Q: The target is a response regulator receiver domain-containing protein from Collimonas: MNTIAELSILIVEDHPLQQKLLAEQLHRWGCHSVVVANDGVEAIEVMARLPVDVVFCDINMPNMNGSRFAVRQAELARNAGQALPMLVWMSSDERKVLDLHIMLAREAGFPHVCAYSKPPTASTVLQILRNVLLFKEGRVV

The starting nanobody, numbered sequentially along its chain, is: QVQLQESGGGLVQPGGSLRLSCAASGSITRFLLIGWYRQPPGKQREWVATIFREGVTNYADSVKGRFAISRDNAKNTVYLQMNDLKPEDTAVYYCNAFKGGRDSWGQGTQVTVSS

In silico complex, binder last:
């Protein structure tokens, strides 16, 4: 049985306050498997060692921006025969910038991509978590 | 730069248990992750278990349910409890930590499972 509590979640965010705010919202909704990566390099290392159901990712990060992370991770998953998680872009950028990053991640191979302005509201986070459950259950049928 | 030192290896009969320790020269709460790898005789190094900064854990399928990774932040030590040991668990076990884009490795401890 799949529940919100069983979800494995990765936050990719370089700003400590933004990391904490999102992690607190996820914990509020009952998530306990929450790992934080400060950039795309750390995110790749986490995903090599942990099956992840959803990634909340900042588009603008030092070292490796979000779209470069998405392309690289999709390549690694394809080479390893691994499924990709749901990808949620978080950004303060304009909507047209978000739409471009959605398109690029989908083209790289992510099956489910959406984007939200940060910070997301608690109700937005809950809706995302419910969508992750639906995505996972569709695979089980 | 952190130094990692493994201990607790040895000879054990099949079905037996061992606890490995990985002592770090500095605070382990600063690493993204700390884990255990092993290198069986004549084979390449393979991943065994990881504990993340947040306390989340994961295991290779071959050891899941038999091995448990844990830590003591006050002692800067990570443990690998190995139960129901099998001959195929024979290997040199290495502690690994990842921080700031870099891996740190210990020198390894030998585990031999033999009747």
């Amino acid at each position: 049985m799949n529940t919100i509590a069983e979800l494995s979640i990765l936050i990719v965010e370089d700003h400590p306050l933004q990391q904490k705010l999102l992690a607190e919202q996820l914990h509020r909704w009952g998530c306990h498997s929450v790992v934080v990566a400060n950039d795309g390099v750390e995110a790749i290392e986490v995903m090599a060692r942990l099956p992840v159901d959803v990634v909340f990712c900042d588009i603008n990060m030092p070292n490796m921006n979000g779209s470069r992370f998405a392309v690289r991770q999709a390549e690694l998953a394809r080479n390893a025969g691994q499924a990709l998680p749901m990808l949620v872009w978080m950004s303060s950028d304009e909507r047209k910038v978000l739409d471009l990053h959605i398109m690029l991640a989908r083209e790289a191979g992510f099956p489910h991509v959406c984007a939200y302005s940060k910070p997301p509201t608690a109700s937005t986070v809950l809706q995302i978590l419910r969508n992750v459950l639906l995505f996972k259950e569709g695979r089980v049928v | 730069q952190v130094q990692l030192q493994e201990s607790g290896g040895g000879l054990v009969q099949p079905g037996g248990s061992l606890r490995l320790s990985c002592a770090a020269s500095g605070s382990i709460t600063r690493f993204l992750l700390i884990g255990w790898y092993r290198q069986p005789p004549g084979k390449q190094r393979e991943w065994v278990a990881t504990i993340f900064r947040e306390g989340v854990t994961n295991y290779a399928d071959s050891v899941k349910g038999r091995f448990a990774i844990s830590r003591d932040n006050a002692k800067n030590t990570v443990y690998l409890q190995m139960n129901d040991l099998k001959p195929e668990d024979t290997a040199v076990y290495y502690c690994n930590a990842f921080k700031g884009g870099r891996d740190s490795w210990g020198q390894g401890t030998q585990v031999t499972v033999s009747s």

A: Every structure and every effect on binding described here is computed rather than measured.

Q: What does R30S+E54D+K99R do to the binder?

A: It improves predicted binding and becomes the running best. In CDR2, the shorter D54 keeps the hydrogen bond to the target's V36 backbone and still rests against V35, though no longer against V36. Positions 30 in CDR1 and 99 in CDR3 have no lasting target contact before or after. The contacts don't explain the gain, and no single swap can take the credit.

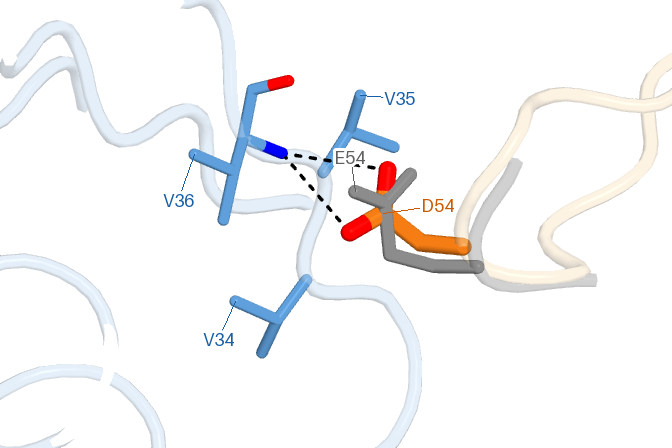
E54D beside target V34, V35 and V36, with the old side chain gray, the new one orange and target residues blue. In every panel, a dashed line is a polar contact in that particular model; a bond that most other predictions lack is treated as absent in the text.

Q: How does L33W in CDR1 fare?

A: It underperforms badly in silico. L33 lies against target R49, whereas the tryptophan variant cannot be placed reliably on the target. The larger ring may be hard to accommodate among this design's other side chains.

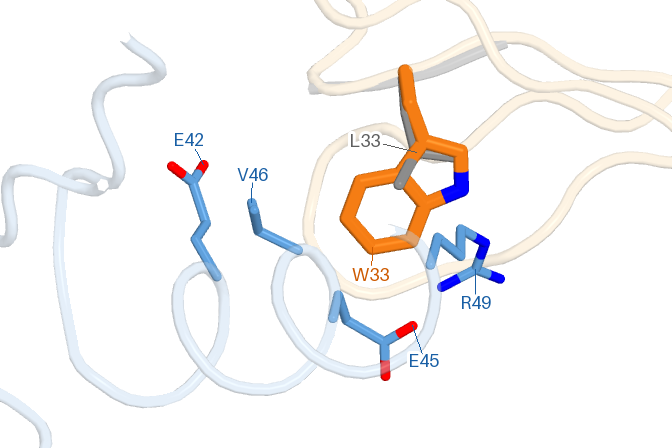
L33W, laid onto the earlier pose, near target E42, E45, V46 and R49.

Q: And V56A in CDR2?

A: Predicted binding is greatly reduced. V56 nestles against target S33, V35 and L50, and with alanine no dependable binding arrangement emerges. A lone methyl group is probably too small to cover this largely hydrophobic patch.

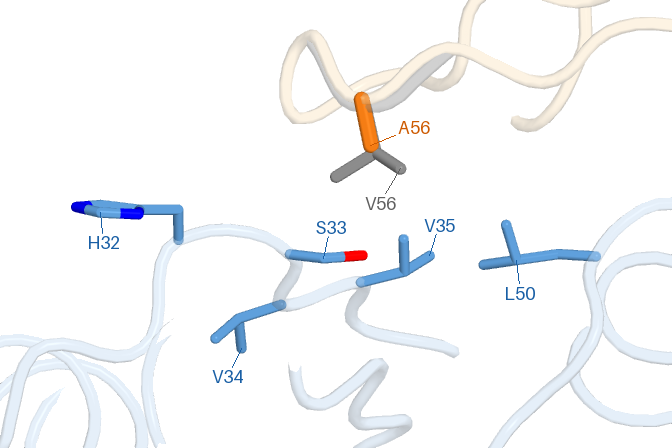
V56A, overlaid on the earlier pose, near target S33, V35 and L50.

Q: What comes of D54E+F98G?

A: The pair outperforms the running best in silico and is carried forward. The restored E54 keeps the contact with target V35 and the bond to the V36 backbone. In CDR3, F98 leans on target E45, which glycine only grazes. Meanwhile, binder L32 reaches E45, and framework W47 meets target R49 as binder L33 leaves it. Removing the ring may let the interface settle differently, but neither swap is tested alone.

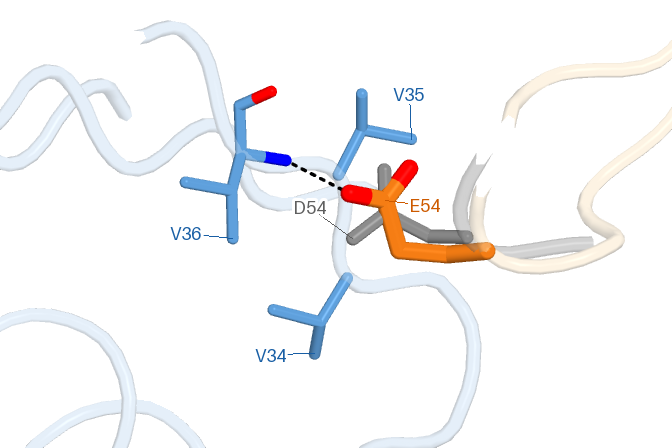
D54E beside target V34, V35 and V36.

Q: What about G98W?

A: Predicted binding drops sharply. Where glycine skims target E45, tryptophan leaves the binder without a convincing placement. A bulky ring plausibly crowds this part of the target helix.

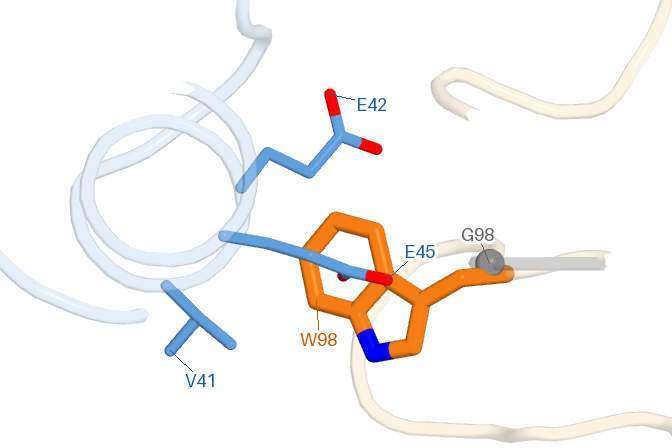
G98W, superimposed on the earlier pose, near target V41, E42 and E45.

Q: How does V56T compare?

A: It underperforms by a wide margin in silico, with no trustworthy complex. Threonine has roughly valine's shape but trades a methyl for a hydroxyl. That suggests the contact with target S33, V35 and L50 depends on nonpolar character as well as size.

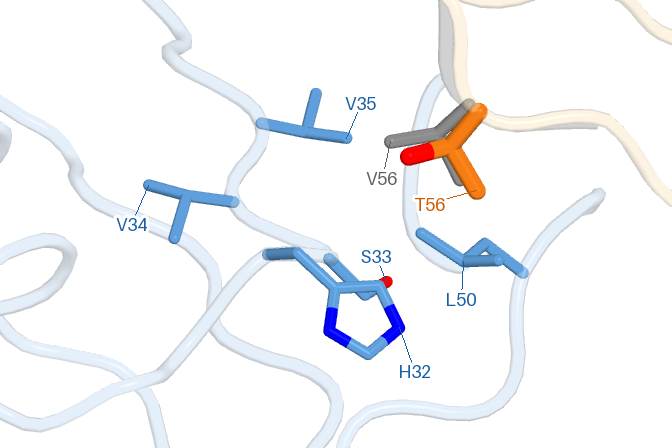
V56T, laid onto the earlier pose, beside target S33, V35 and L50.

Q: What happens with L32V in CDR1?

A: Predicted binding is improved, making this the running best. L32 touches target E42, E45 and V46, while the smaller valine keeps E42 and V46. It may fit the helix more comfortably here, although the contacts alone don't account for the gain.

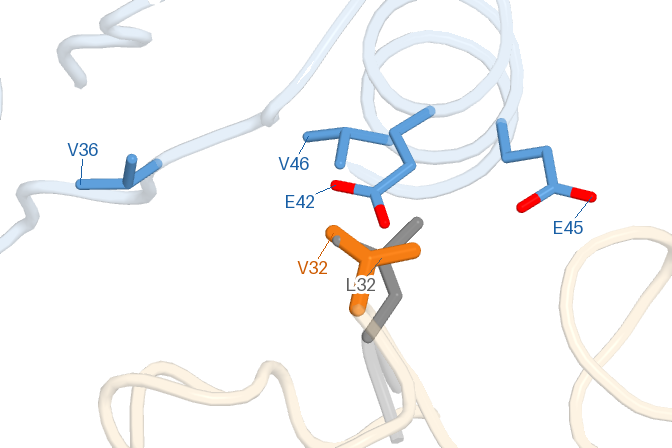
L32V with target V36, E42, E45 and V46.

Q: And the trial with L33N+F52Y+R99K?

A: It strongly underperforms in silico. In the running best, L33 and R99 touch target E45, R99 also bonds to it through its backbone, and F52 in CDR2 sits among target V35, V46, R49 and L50. The variant docks differently. N33 hydrogen-bonds to target N65, S67 and R68; Y52 bonds to N65 and H101 and lies against L100, H101 and L104; K99 has no stable partner. New hydrogen bonds elsewhere need not make up for leaving the original site.

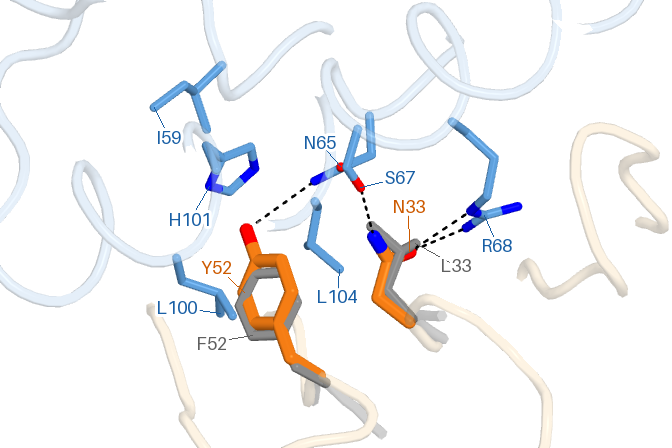
F52Y and L33N, with the old binder laid onto the new pose, near target N65, S67, R68, L100, H101 and L104.

Q: What does F52Y+R53L+G98K give?

A: A large reduction in predicted binding, with no reliable placement. The swaps add a hydroxyl to the F52 ring, put a long side chain near target E45, and remove CDR2's R53, which bonds to the target's V36 backbone and forms a salt bridge with E42. Any of these could contribute.

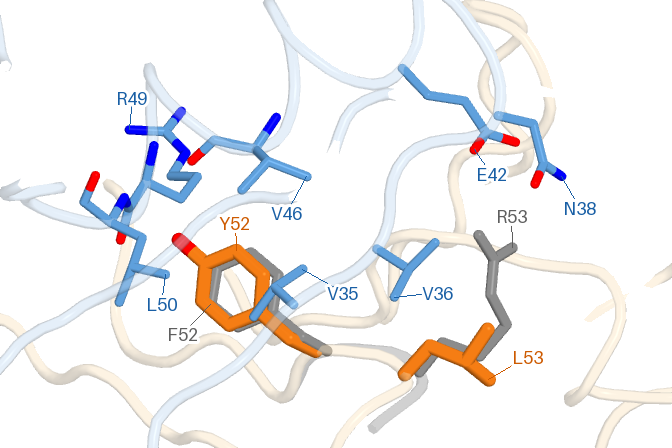
F52Y and R53L, overlaid on the earlier pose, near target V35, V36, E42, V46, R49 and L50.

Q: How about F52L by itself?

A: Predicted binding is much reduced, and the binder's position becomes uncertain. Leucine is still hydrophobic, so spanning target V35, V46, R49 and L50 seems to take phenylalanine's broad, flat ring.

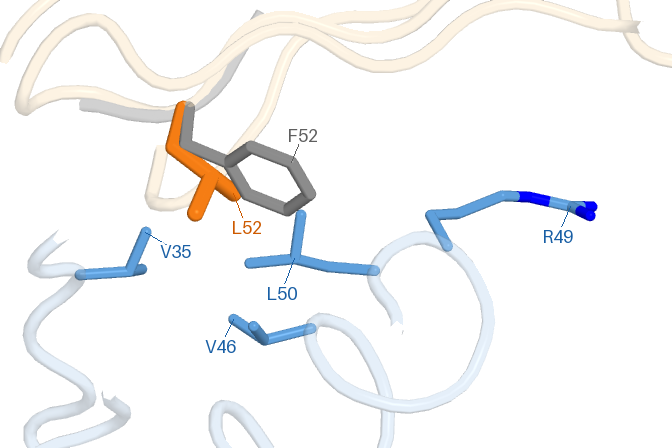
F52L, superimposed on the earlier pose, among target V35, V46, R49 and L50.

Q: And R53M by itself?

A: In silico it underperforms heavily, giving no credible docked structure. Methionine is long and flexible but cannot reproduce arginine's salt bridge to target E42 or its side chain's hydrogen bonding. This design appears to rely on R53's polar links to E42 and the V36 backbone.

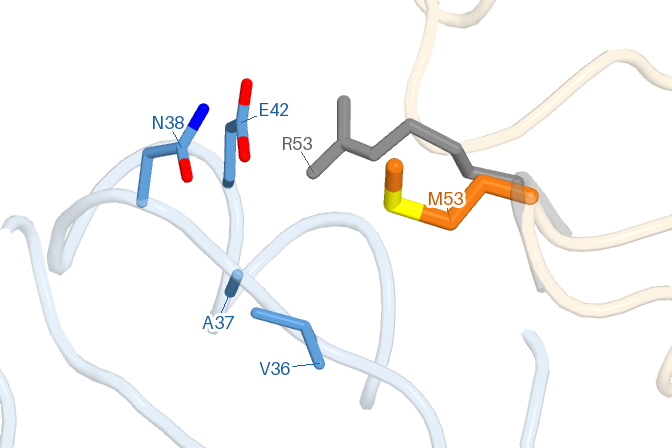
R53M, laid onto the earlier pose, near target V36, A37, N38 and E42.

Q: What is the result of V32A+F52Y+N58D?

A: Predicted binding falls steeply, and no clear binding mode remains. Alanine offers less surface to target E42 and V46, and tyrosine brings a hydroxyl to a mostly nonpolar spot. N58 in CDR2 hydrogen-bonds to the target's R49 backbone, and aspartate lacks its amide donor. The trial cannot separate these possible causes.

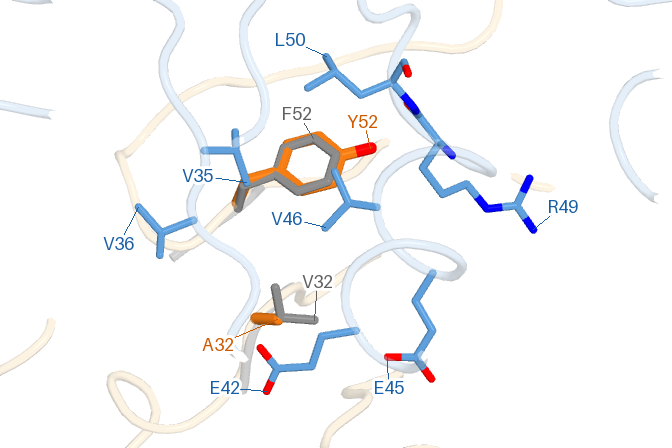
F52Y and V32A, overlaid on the earlier pose, near target V35, E42, V46, R49 and L50.

Q: How does V32L+L33W+R53L do?

A: It outperforms the running best in silico and replaces it. L32 touches target E42 and V46, as valine does. Where L33 simply rests against target E45, W33 hydrogen-bonds to it and lies against R49. L53 gives up arginine's links to target V36 and E42 and has no persistent contact, but binder R99 now forms a salt bridge with E42. The backbone bond to E45 passes from binder R99 to G101, while W47 leaves target R49 and E54 no longer nestles against V36.

Q: How does that square with the earlier swaps at 33 and 53?

A: Context seems to matter. R99 may take over R53's role at target E42. W33 now comes with L53, E54 and G98 instead of R53, D54 and F98, which may make room for its ring. Both are inferences, since the swaps arrive together.

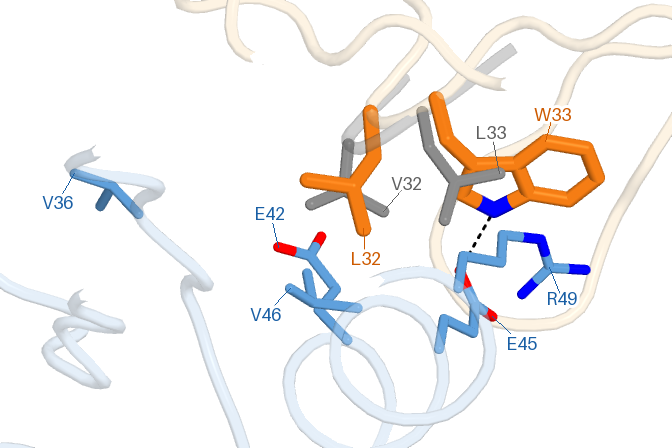
V32L and L33W beside target E42, E45, V46 and R49.

Q: What about V56M+T57I+G101A?

A: It underperforms markedly in silico. M56 meets target S33, V35 and L50 just as valine does, and neighboring position 57 only brushes L50 either way. In CDR3, A101 loses glycine's backbone bond to target E45. Alanine may restrict the loop's shape, or methionine may fit less neatly, but neither is isolated.

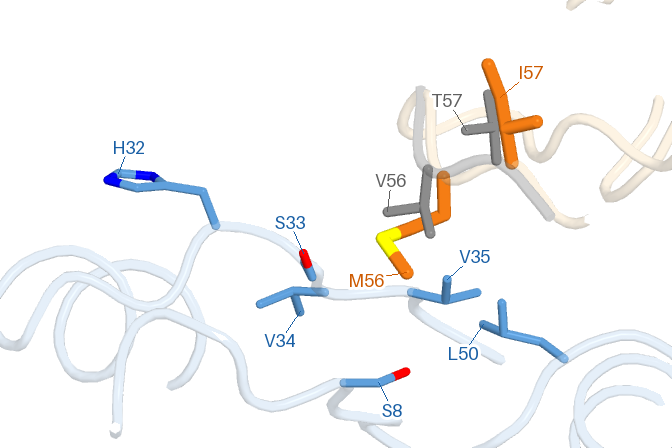
V56M and T57I near target S33, V35 and L50.

Q: And V56A+R99K?

A: Predicted binding is far weaker. A56 scarcely reaches target S33, V35 and L50, and K99 still touches target E42 but loses the salt bridge. Binder E54 gains contact with target V34 and V36, apparently without making up the difference. The earlier V56A trial suggests that alanine explains at least part of the loss.

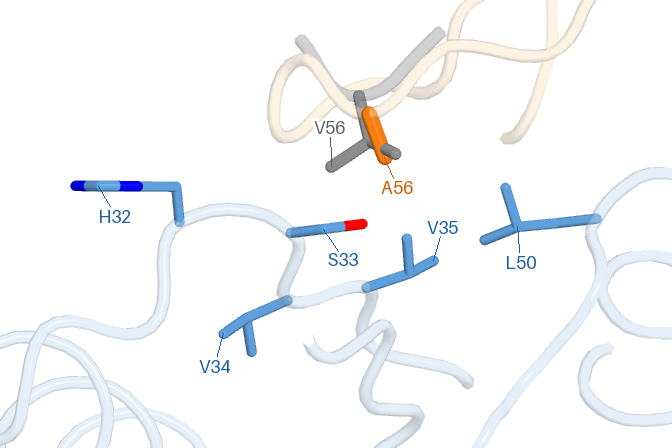
V56A beside target S33, V35 and L50.

Q: Which design comes out best overall?

A: The one carrying R30S+L33W+R53L+F98G+K99R relative to the start. It far outperforms the starting nanobody in silico, and its interface is predicted with confidence. Its sequence is: QVQLQESGGGLVQPGGSLRLSCAASGSITSFLWIGWYRQPPGKQREWVATIFLEGVTNYADSVKGRFAISRDNAKNTVYLQMNDLKPEDTAVYYCNAGRGGRDSWGQGTQVTVSS

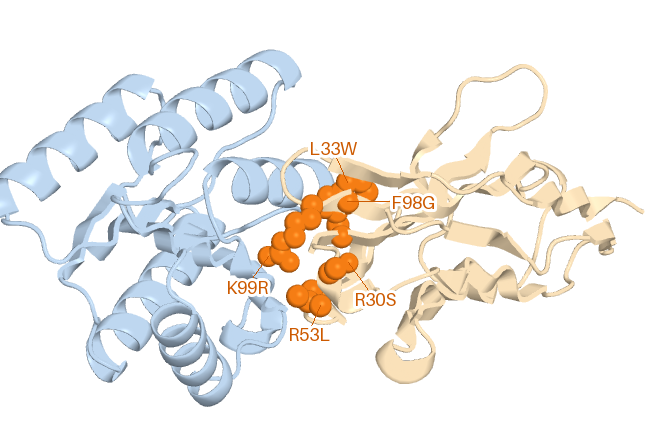
The whole final complex, with the target pale blue, the binder pale orange and side chains that differ from the start as orange spheres.

Q: So what does this target want from a binder?

A: The predictions favor well-fitted nonpolar side chains at the center: phenylalanine at 52 against target V35, V46, R49 and L50, valine at 56 against S33, V35 and L50, and leucine or valine at 32 against E42 and V46. Around them, they favor hydrogen bonds to the target's backbone, from glutamate or aspartate at 54 to V36 and from asparagine at 58 to R49.

Along the target's acidic helix, the favored designs pair E42 with an arginine, from binder position 53 or 99. In the best one, target E45 hydrogen-bonds with W33 and the backbones of G100 and G101, while W33 and T50 lie against target R49.

The predictions disfavor a smaller or more polar residue at 56, leucine at 52 and tryptophan at 98, where glycine serves well. F52Y, N58D and G101A appear only in underperforming combinations, so their individual costs are uncertain. Adding W33 or removing R53 is disfavored alone and favored only in combination, in a design where another arginine reaches E42.